# Fitting a three-helix minibinder to a hydrophobic, tyrosine-lined site

The chemical problem here is how to cover a broad, mostly hydrophobic surface while accommodating its polar edges. The target, a phosphomevalonate dehydratase small subunit-like domain-containing protein from Thermoprotei, presents a tyrosine-rich helix beside a largely aliphatic one, with acidic residues in the adjoining loops.

Target sequence: MKLFPVKIIVDGDCEGEPVVINRSISFFGEVDPINGIVRPENISITGKALIFRGSRGSTVGSYIIYALRYYGKSPSCMIVENAEPILITGCVLSDTPLFVTDNYNELTRYVMEKTRTIVHEKGRGFIVVRE

Starting binder, 63 residues: MDEKEIFKKFLKVLIKLMKSSKDDKDLLKELYKLAKEVRKILKEDPGAFKEFKKIIFEYDKEN

Structure prediction before any mutation:
């Protein structure tokens, strides 16, 4: 068990298996909100604690993040190196918890060593990496 | 203010903040507030999702 402090951008509970996509994501270009997958990796993010560097691309990205919620395919939360306005507003729209870490490289390395569960309790401001 | 006008105001503020080279805390606060208003509309009005999609895609073509 290890604790990683985070900056809360959109607060909420999170519990899920981590998925690391070690790059920026263009939600409009790379995410299928109907199926909850990220291309080209074809990785399911539904119900996961999604760890990635941040979002890029057009304002349609905010709509795509909401559409994930609309279709019941949202991740449990998002943990990013940087949060820009498209990502922030998409997560507000969809009630998707959003956290920023200053320890992105350490977090991703720790997570990738073993399969683990990530937990955040509303208001805490740190994530728990279990097992 | 009607739903369409709230959606349009949300997008105008979002686009303005994205084009800013500086961290504008007042604009980000306004954007956060507008996002919450849009979220409430989307939850309460079944037809709003389709209209929101339409408006976002129209703004994307213009910008």
């Amino acid at each position: 068990m290890k604790l990683f402090p985070v900056k809360i951008i959109v607060d909420g509970d999170c519990e899920g298996e981590p998925v690391v996509i070690n790059r920026s994501i263009s939600f409009f270009g790379e995410v299928d909100p109907i199926n909850g997958i990220v291309r080209p990796e074809n990785i399911s993010i539904t119900g996961k604690a999604l760890i990635f560097r941040g979002s890029r691309g057009s304002t349609v990205g905010s709509y795509i993040i909401y559409a994930l919620r609309y279709y019941g395919k949202s991740p449990s939360c998002m943990i990013v190196e940087n949060a820009e306005p498209i990502l922030i507003t998409g997560c507000v729209l969809s009630d998707t918890p959003l956290f920023v870490t200053d320890n992105y490289n350490e977090l991703t390395r720790y997570v990738m060593e073993k399969t683990r569960t990530i937990v955040h309790e509303k208001g805490r401001g740190f994530i728990v990496v279990r097992e | 203010m009607d739903e369409k006008e709230i959606f349009k105001k949300f997008l105008k503020v979002l686009i303005k903040l994205m084009k800013s080279s500086k961290d504008d805390k007042d604009l980000l606060k306004e954007l956060y507030k507008l996002a919450k208003e849009v979220r409430k509309i989307l939850k309460e009005d079944p037809g709003a999702f389709k209209e929101f999609k339409k408006i976002i895609f129209e703004y994307d073509k213009e910008n």

All structures and binding outcomes below are predicted by computation, and none is measured.

Binder helices 1 and 2 mainly cover the target's aliphatic stretch from P85 to L93, while helix 3 lies along target V60, Y63, Y66 and Y70. Each variant is made from the current lead and compared with it, beginning with the starting design.

## R39Y

Binder R39, in helix 2, forms a salt bridge with target D95, hydrogen-bonds to the V92 backbone and rests against L93 and D95. With tyrosine here, the modelled interface deteriorates. The ring contacts target L93, S94 and D95, but both polar interactions disappear, as does binder K43's salt bridge to D95. Lost charge pairing is the likely cost.

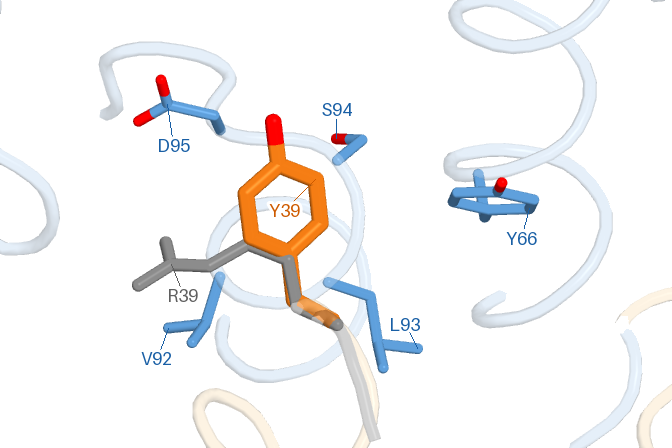
R39Y near target V92, L93 and D95, with the old side chain gray, the new one orange and target residues blue. Dashes in these pictures mark polar contacts in a single prediction; the text goes by what most predictions agree on, which may be fewer bonds.

## I15P + K43E + F49W + F57S

Binder I15 grazes target T59, and K43 pairs with target D95. In helix 3, F49 lies against target Y63, Y66 and Y70, and F57 against target F28, V60 and Y63. This variant is expected to be a far weaker binder, and no reliable complex emerges. A proline within a helix, an acid facing an acid and altered aromatic packing could each contribute.

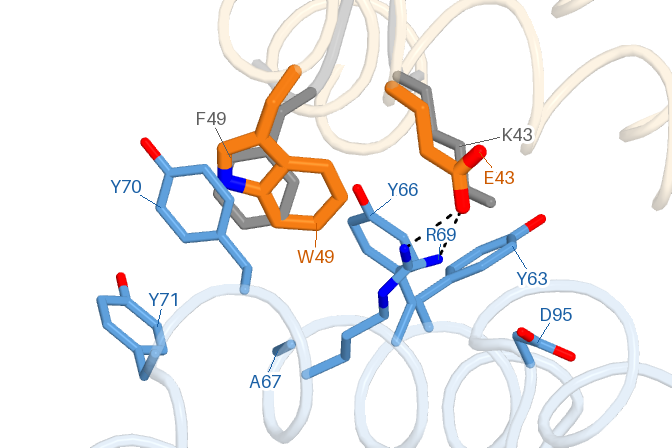
F49W and K43E with target Y63, Y66, Y70 and D95.

## M18R + Y32H + R39E + L42Y

Binder M18 touches target T59 and I86, while Y32 contacts target I88 and V92 and hydrogen-bonds to the I9 backbone. R39 pairs with target D95, and L42 meets target Y66. The modelled interface deteriorates sharply, leaving the binder's placement uncertain. Repulsion from D95 and a new charge beside I86 are plausible causes, though neither is isolated.

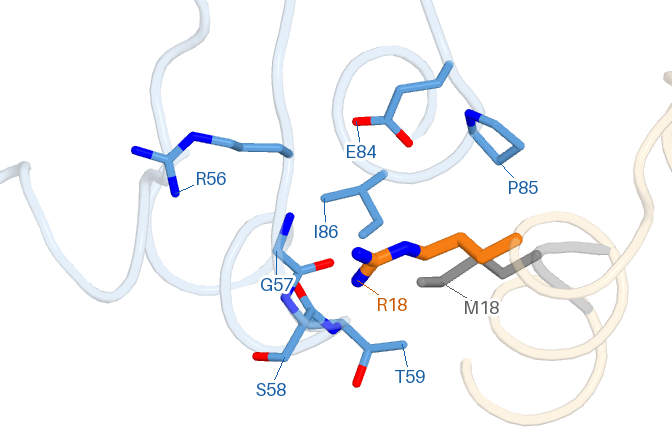
M18R near target T59 and I86, with the variant laid onto the earlier design's pose.

## K22V + I56T

Binder K22 sits in a loop without lasting target contact, and I56, in helix 3, rests on target V60 and Y63. The modelled interface improves, and this variant becomes the current lead.

T56 keeps the same partners, and V22 still has no consistent ones. Elsewhere, binder F49 gains target Y71, R39 trades packing on target D95 for V92, and Y32 loses its hydrogen bond to target I9. A small resettling may be responsible, but neither swap can be credited alone.

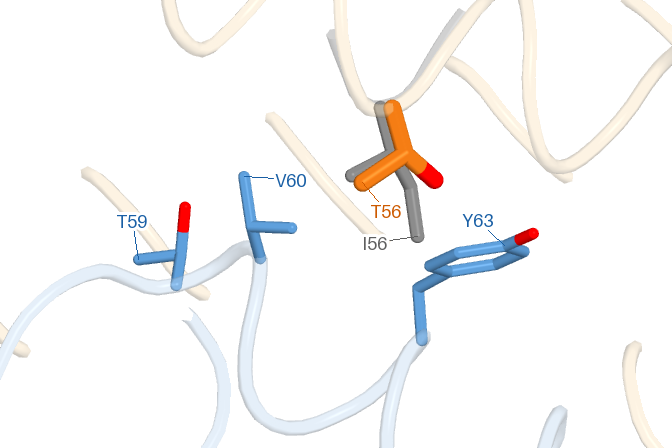
I56T beside target T59, V60 and Y63.

## F57M + D60S

Toward the end of helix 3, F57 covers target F28, V60 and Y63, while binder D60 hydrogen-bonds to target S58 and touches V60. A much weaker binder is expected from this pair. There is no dependable pose to inspect, but replacing a rigid ring with a flexible chain and shortening its neighbor may loosen this end of the helix.

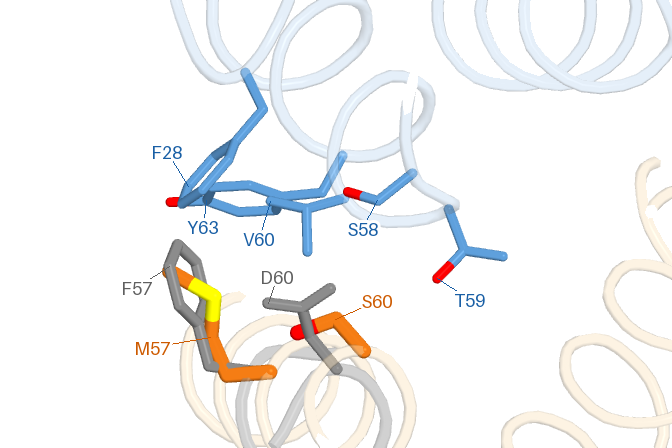
F57M and D60S with target F28, S58, V60 and Y63.

## L14F + T56R

Binder L14, in helix 1, nestles among target T59, P85 and I86, and T56 meets target V60 and Y63. The modelled interface deteriorates severely, with no convincing docked arrangement. Both swaps add bulk at packed positions, and arginine also adds charge, so crowding is a reasonable guess.

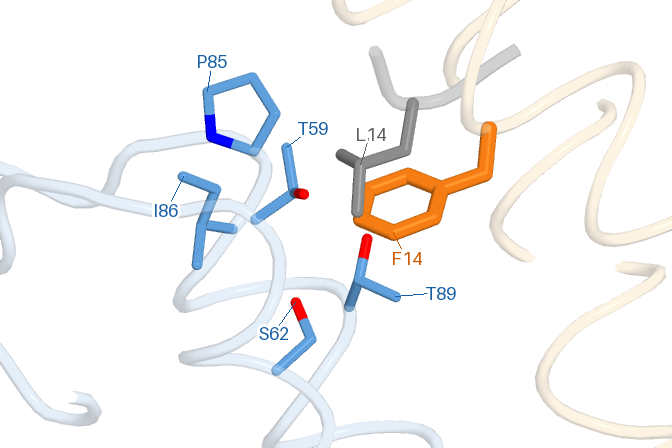
L14F among target T59, P85 and I86.

## Y59F

Binder Y59, in helix 3, makes no sustained contact with the target, and this swap removes only its hydroxyl. The variant is expected to be a stronger binder, so Y59F is carried forward. F59 just brushes target T59. The gain belongs to this swap, but so slight a contact does not explain it.

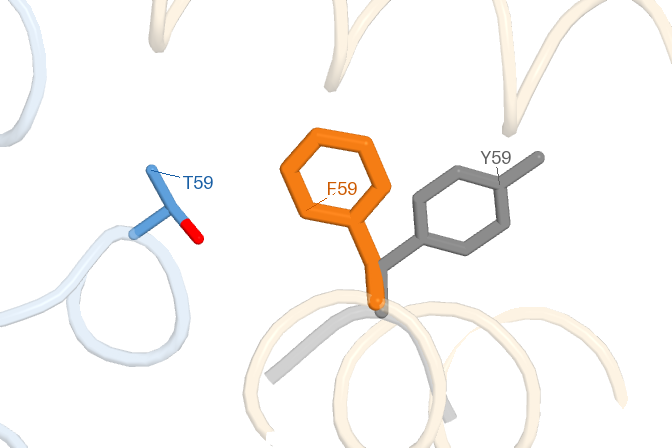
Binder swap Y59F beside target T59.

## A35L + F57Q

The methyl group of binder A35, in helix 2, sits against target T89 and V92, while F57 covers target F28, V60 and Y63. Here the modelled interface deteriorates greatly, and the binder cannot be placed with confidence. Leucine may hold the helices apart, and polar glutamine is probably a poor substitute for a ring on that hydrophobic patch.

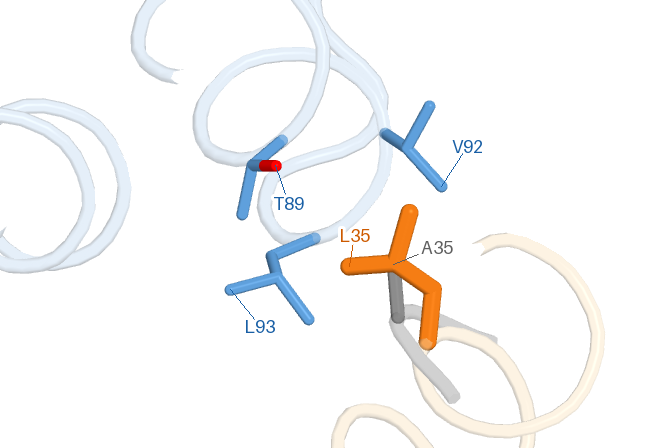
A35L facing target T89, V92 and L93.

## L11M + K53R

Binder L11, in helix 1, only skims target T59, and K53, in helix 3, lies along target Y63. The result is expected to be a weaker binder. M11 now packs against T59 and R53 stays on Y63, but binder T56 loses target V60. The longer side chains may nudge helix 3 out of its fit.

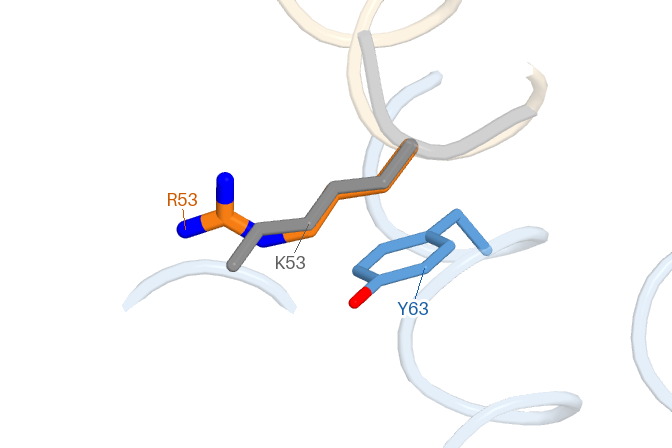
K53R next to target Y63.

## L17N + T56V

Binder L17, in helix 1, touches target P85, and T56 touches target V60 and Y63. The modelled interface is essentially unchanged, so the current lead stays. Both new residues keep the old partners. Valine resembles threonine in shape, which suggests that the hydroxyl at 56 is dispensable, although the two swaps could be offsetting each other.

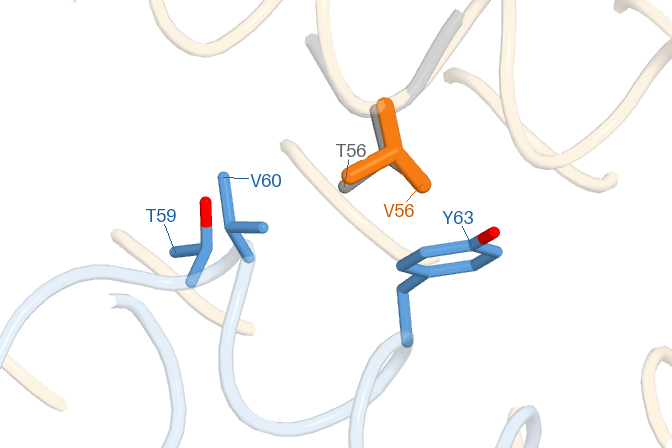
T56V with target T59, V60 and Y63.

## K36L + F49L

Binder K36, in helix 2, hardly reaches target V92, whereas F49 now spans target Y63, Y66, A67, Y70 and Y71. With both changed to leucine, the modelled interface deteriorates. L36 settles against V92 and binder M18 gains target T59, but L49 lets go of A67 and Y71. The added packing apparently cannot make up for the missing ring.

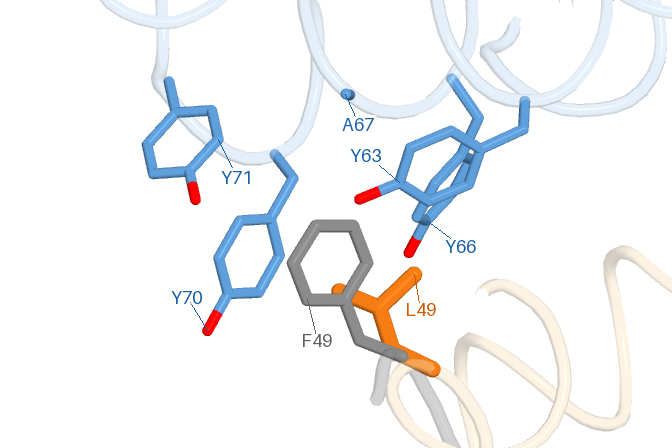
F49L among target Y63, Y66, A67, Y70 and Y71.

## K53W + T56F

Binder K53 and T56 both contact target Y63, and T56 also meets target V60. Making both aromatic is expected to give a far weaker binder.

W53 spreads across target S62, Y63, Y66 and L93, while F56 moves to target T59. Other contacts are reshuffled too: binder F10 loses target L93, L14 loses target T59, and L31 shifts from target T89 to P85. The large rings seem to gain local contact by displacing the rest of the bundle.

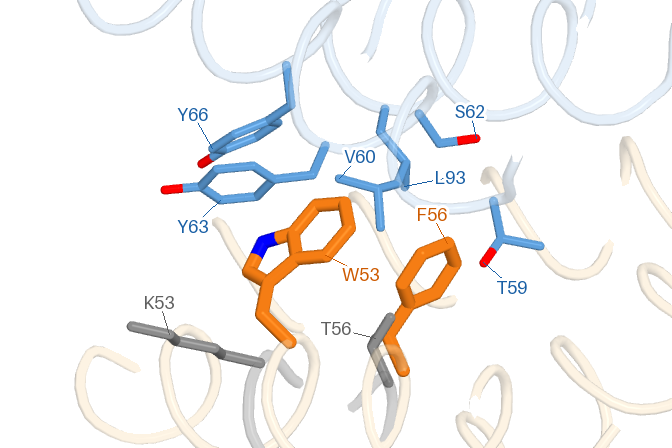
K53W and T56F near target T59, V60, Y63 and L93, with the old binder laid onto the new pose.

## L14S + A35Y + R39L + K53V

Binder L14 contacts target T59, P85 and I86, and A35 contacts target T89 and V92. R39 pairs with target D95, and K53 leans on target Y63. The modelled interface deteriorates drastically, and no trustworthy pose remains. A cavity at 14, crowding at 35 and lost charge at 39 are all possible reasons.

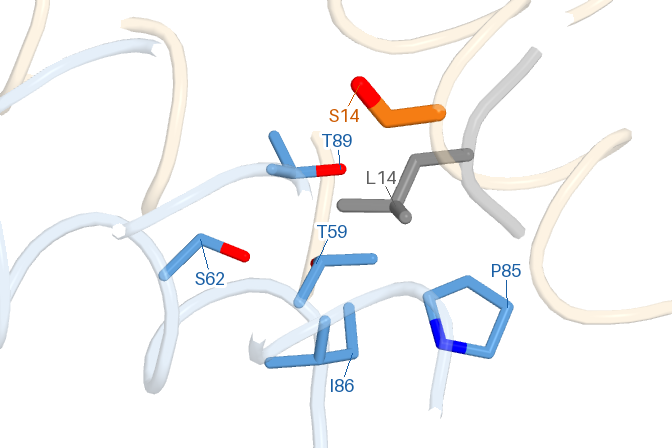
L14S near target T59, P85 and I86.

## A35M + F49I

Binder A35 faces target T89 and V92, and F49 sits among the target's tyrosines and A67. This variant is expected to be a much weaker binder. M35 keeps alanine's partners, but binder Y32 loses target I88 and V92, and R39 loses its hydrogen bond to V92. I49 misses target A67 and Y71. Methionine may be lifting helix 2 while isoleucine underfills the aromatic site.

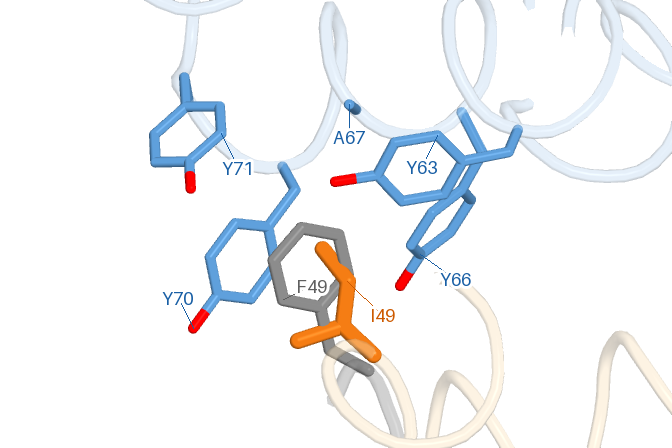
F49I with target Y63, Y66, A67, Y70 and Y71.

## L28M + D60H

Binder L28, in helix 2, has no regular target partner, while D60 hydrogen-bonds to target S58 and touches V60. The modelled interface improves, and both swaps join the current lead. M28 reaches target P85 and I88, and H60 gives up the hydrogen bond but lies against target F28 and V60. Wider packing at either end of the site could account for the gain.

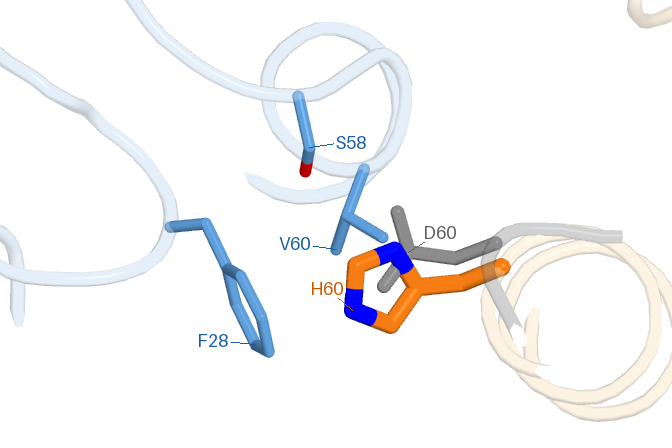
D60H beside target F28, S58 and V60.

## R39M + F59L

Binder R39 pairs with target D95, hydrogen-bonds to the V92 backbone and contacts V92 and L93. Binder F59 lightly touches target T59. The modelled interface deteriorates steeply, without a credible bound arrangement. Methionine cannot form a salt bridge, which fits the result for R39Y, but losing the ring at 59 may also matter.

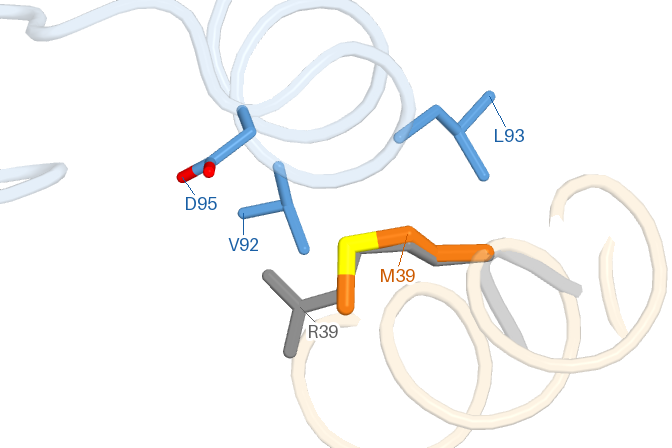
R39M near target V92, L93 and D95.

## L14Y + L42K

Binder L14 fits against target T59, P85 and I86, and L42, in helix 2, against target Y66. A far weaker binder is expected, and its position on the target is unresolved. Tyrosine may be too large for the first site, while lysine brings charge to a hydrophobic contact at the second.

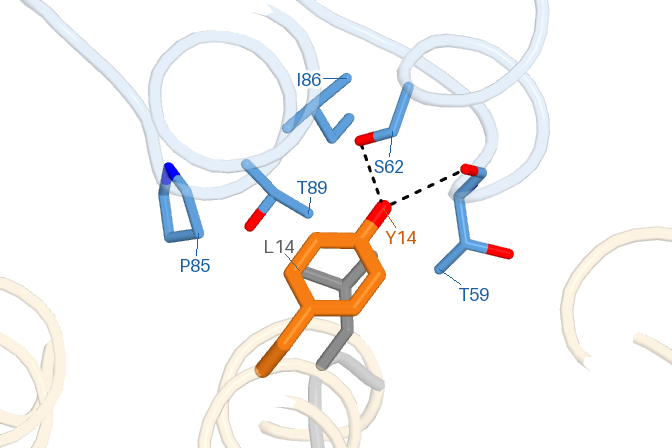
L14Y among target T59, P85 and I86.

## R39K

This swap keeps the positive charge of binder R39, which engages target V92, L93 and D95. The variant is expected to bind about as well as the current lead and is not adopted. K39 retains the D95 salt bridge and the L93 contact but loses V92, including the backbone hydrogen bond. Set beside R39Y, this suggests that the charge matters more than that bond.

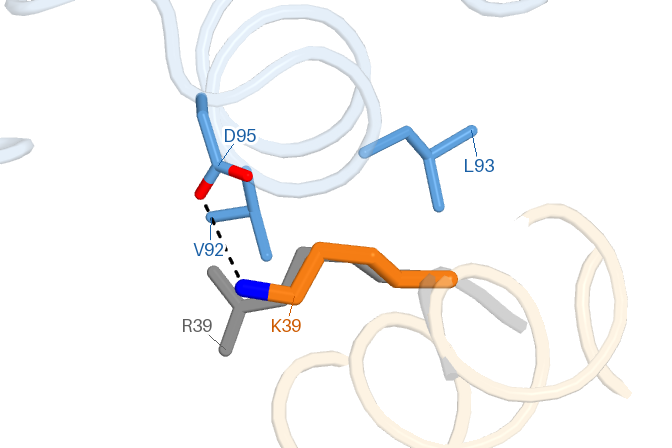
R39K with target V92, L93 and D95.

## L17A + S21G + R39K + K53H

Binder L17 touches target P85, and loop residue S21 has no persistent contact. R39 engages target V92, L93 and D95, and K53 rests on target Y63. The modelled interface improves, and all four swaps are kept.

H53 adds a hydrogen bond to Y63 while still packing against it. A17 retains P85, K39 retains L93 and D95, and G21 stays uninvolved. Binder V22 now reaches target E84 and P85, although M28 loses target I88. Since R39K alone is neutral, the gain probably comes from the new hydrogen bond, from smaller residues letting the loop approach, or from both.

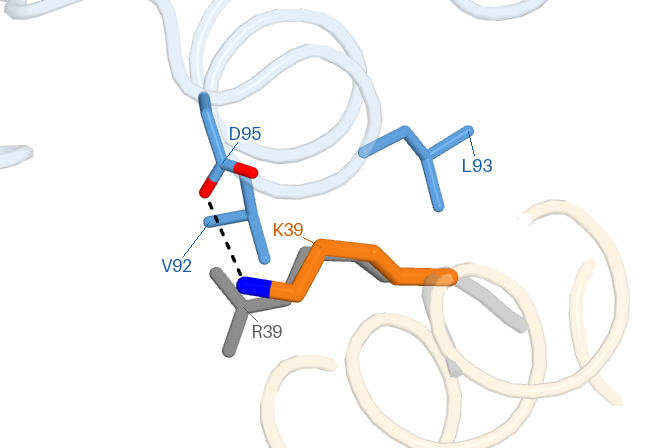
The R39K swap of this variant beside target V92, L93 and D95.

## What this target wants from a binder

That last variant is the best overall, carrying L17A + S21G + K22V + L28M + R39K + K53H + I56T + Y59F + D60H. Its interface is predicted with confidence, and it is expected to be a far stronger binder than the starting design.

Final sequence: MDEKEIFKKFLKVLIKAMKSGVDDKDLMKELYKLAKEVKKILKEDPGAFKEFHKITFEFHKEN

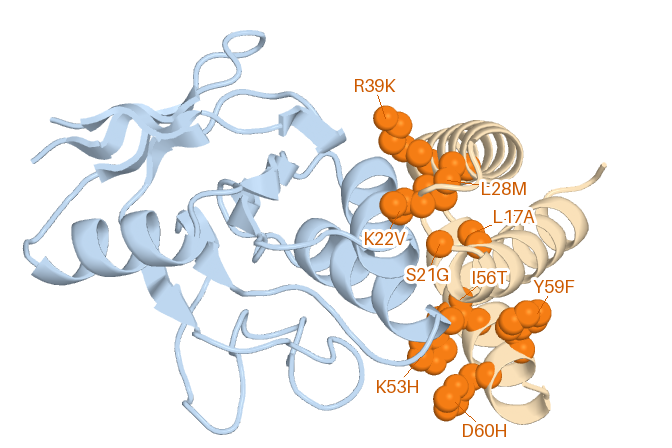
The final complex, with the target pale blue, the binder pale orange and side chains that differ from the start as orange spheres.

The predictions favor a hydrophobic face with carefully matched sizes. Binder F49 covers the target's tyrosines, F57 covers target F28, V60 and Y63, L14 fits beside target P85 and I86, and small A35 sits close to target T89 and V92. Every variant that changes one of these fares worse, though always alongside other swaps. Binder F10, V38 and F52 surround target L93 and are untested.

Near target D95, the predictions favor positive charge, with either arginine or lysine at binder position 39 and K43 alongside. Near target Y63, they favor histidine at 53 and compact threonine or valine at 56. At the margins, binder V22, M28 and H60 extend the packing, although each arrives with other swaps, and phenylalanine is preferred to tyrosine at 59.

The changes to avoid, as modelled, are removing the positive charge at 39, giving up the phenylalanines at 49 and 57, resizing L14, enlarging A35, and putting large aromatics at both 53 and 56.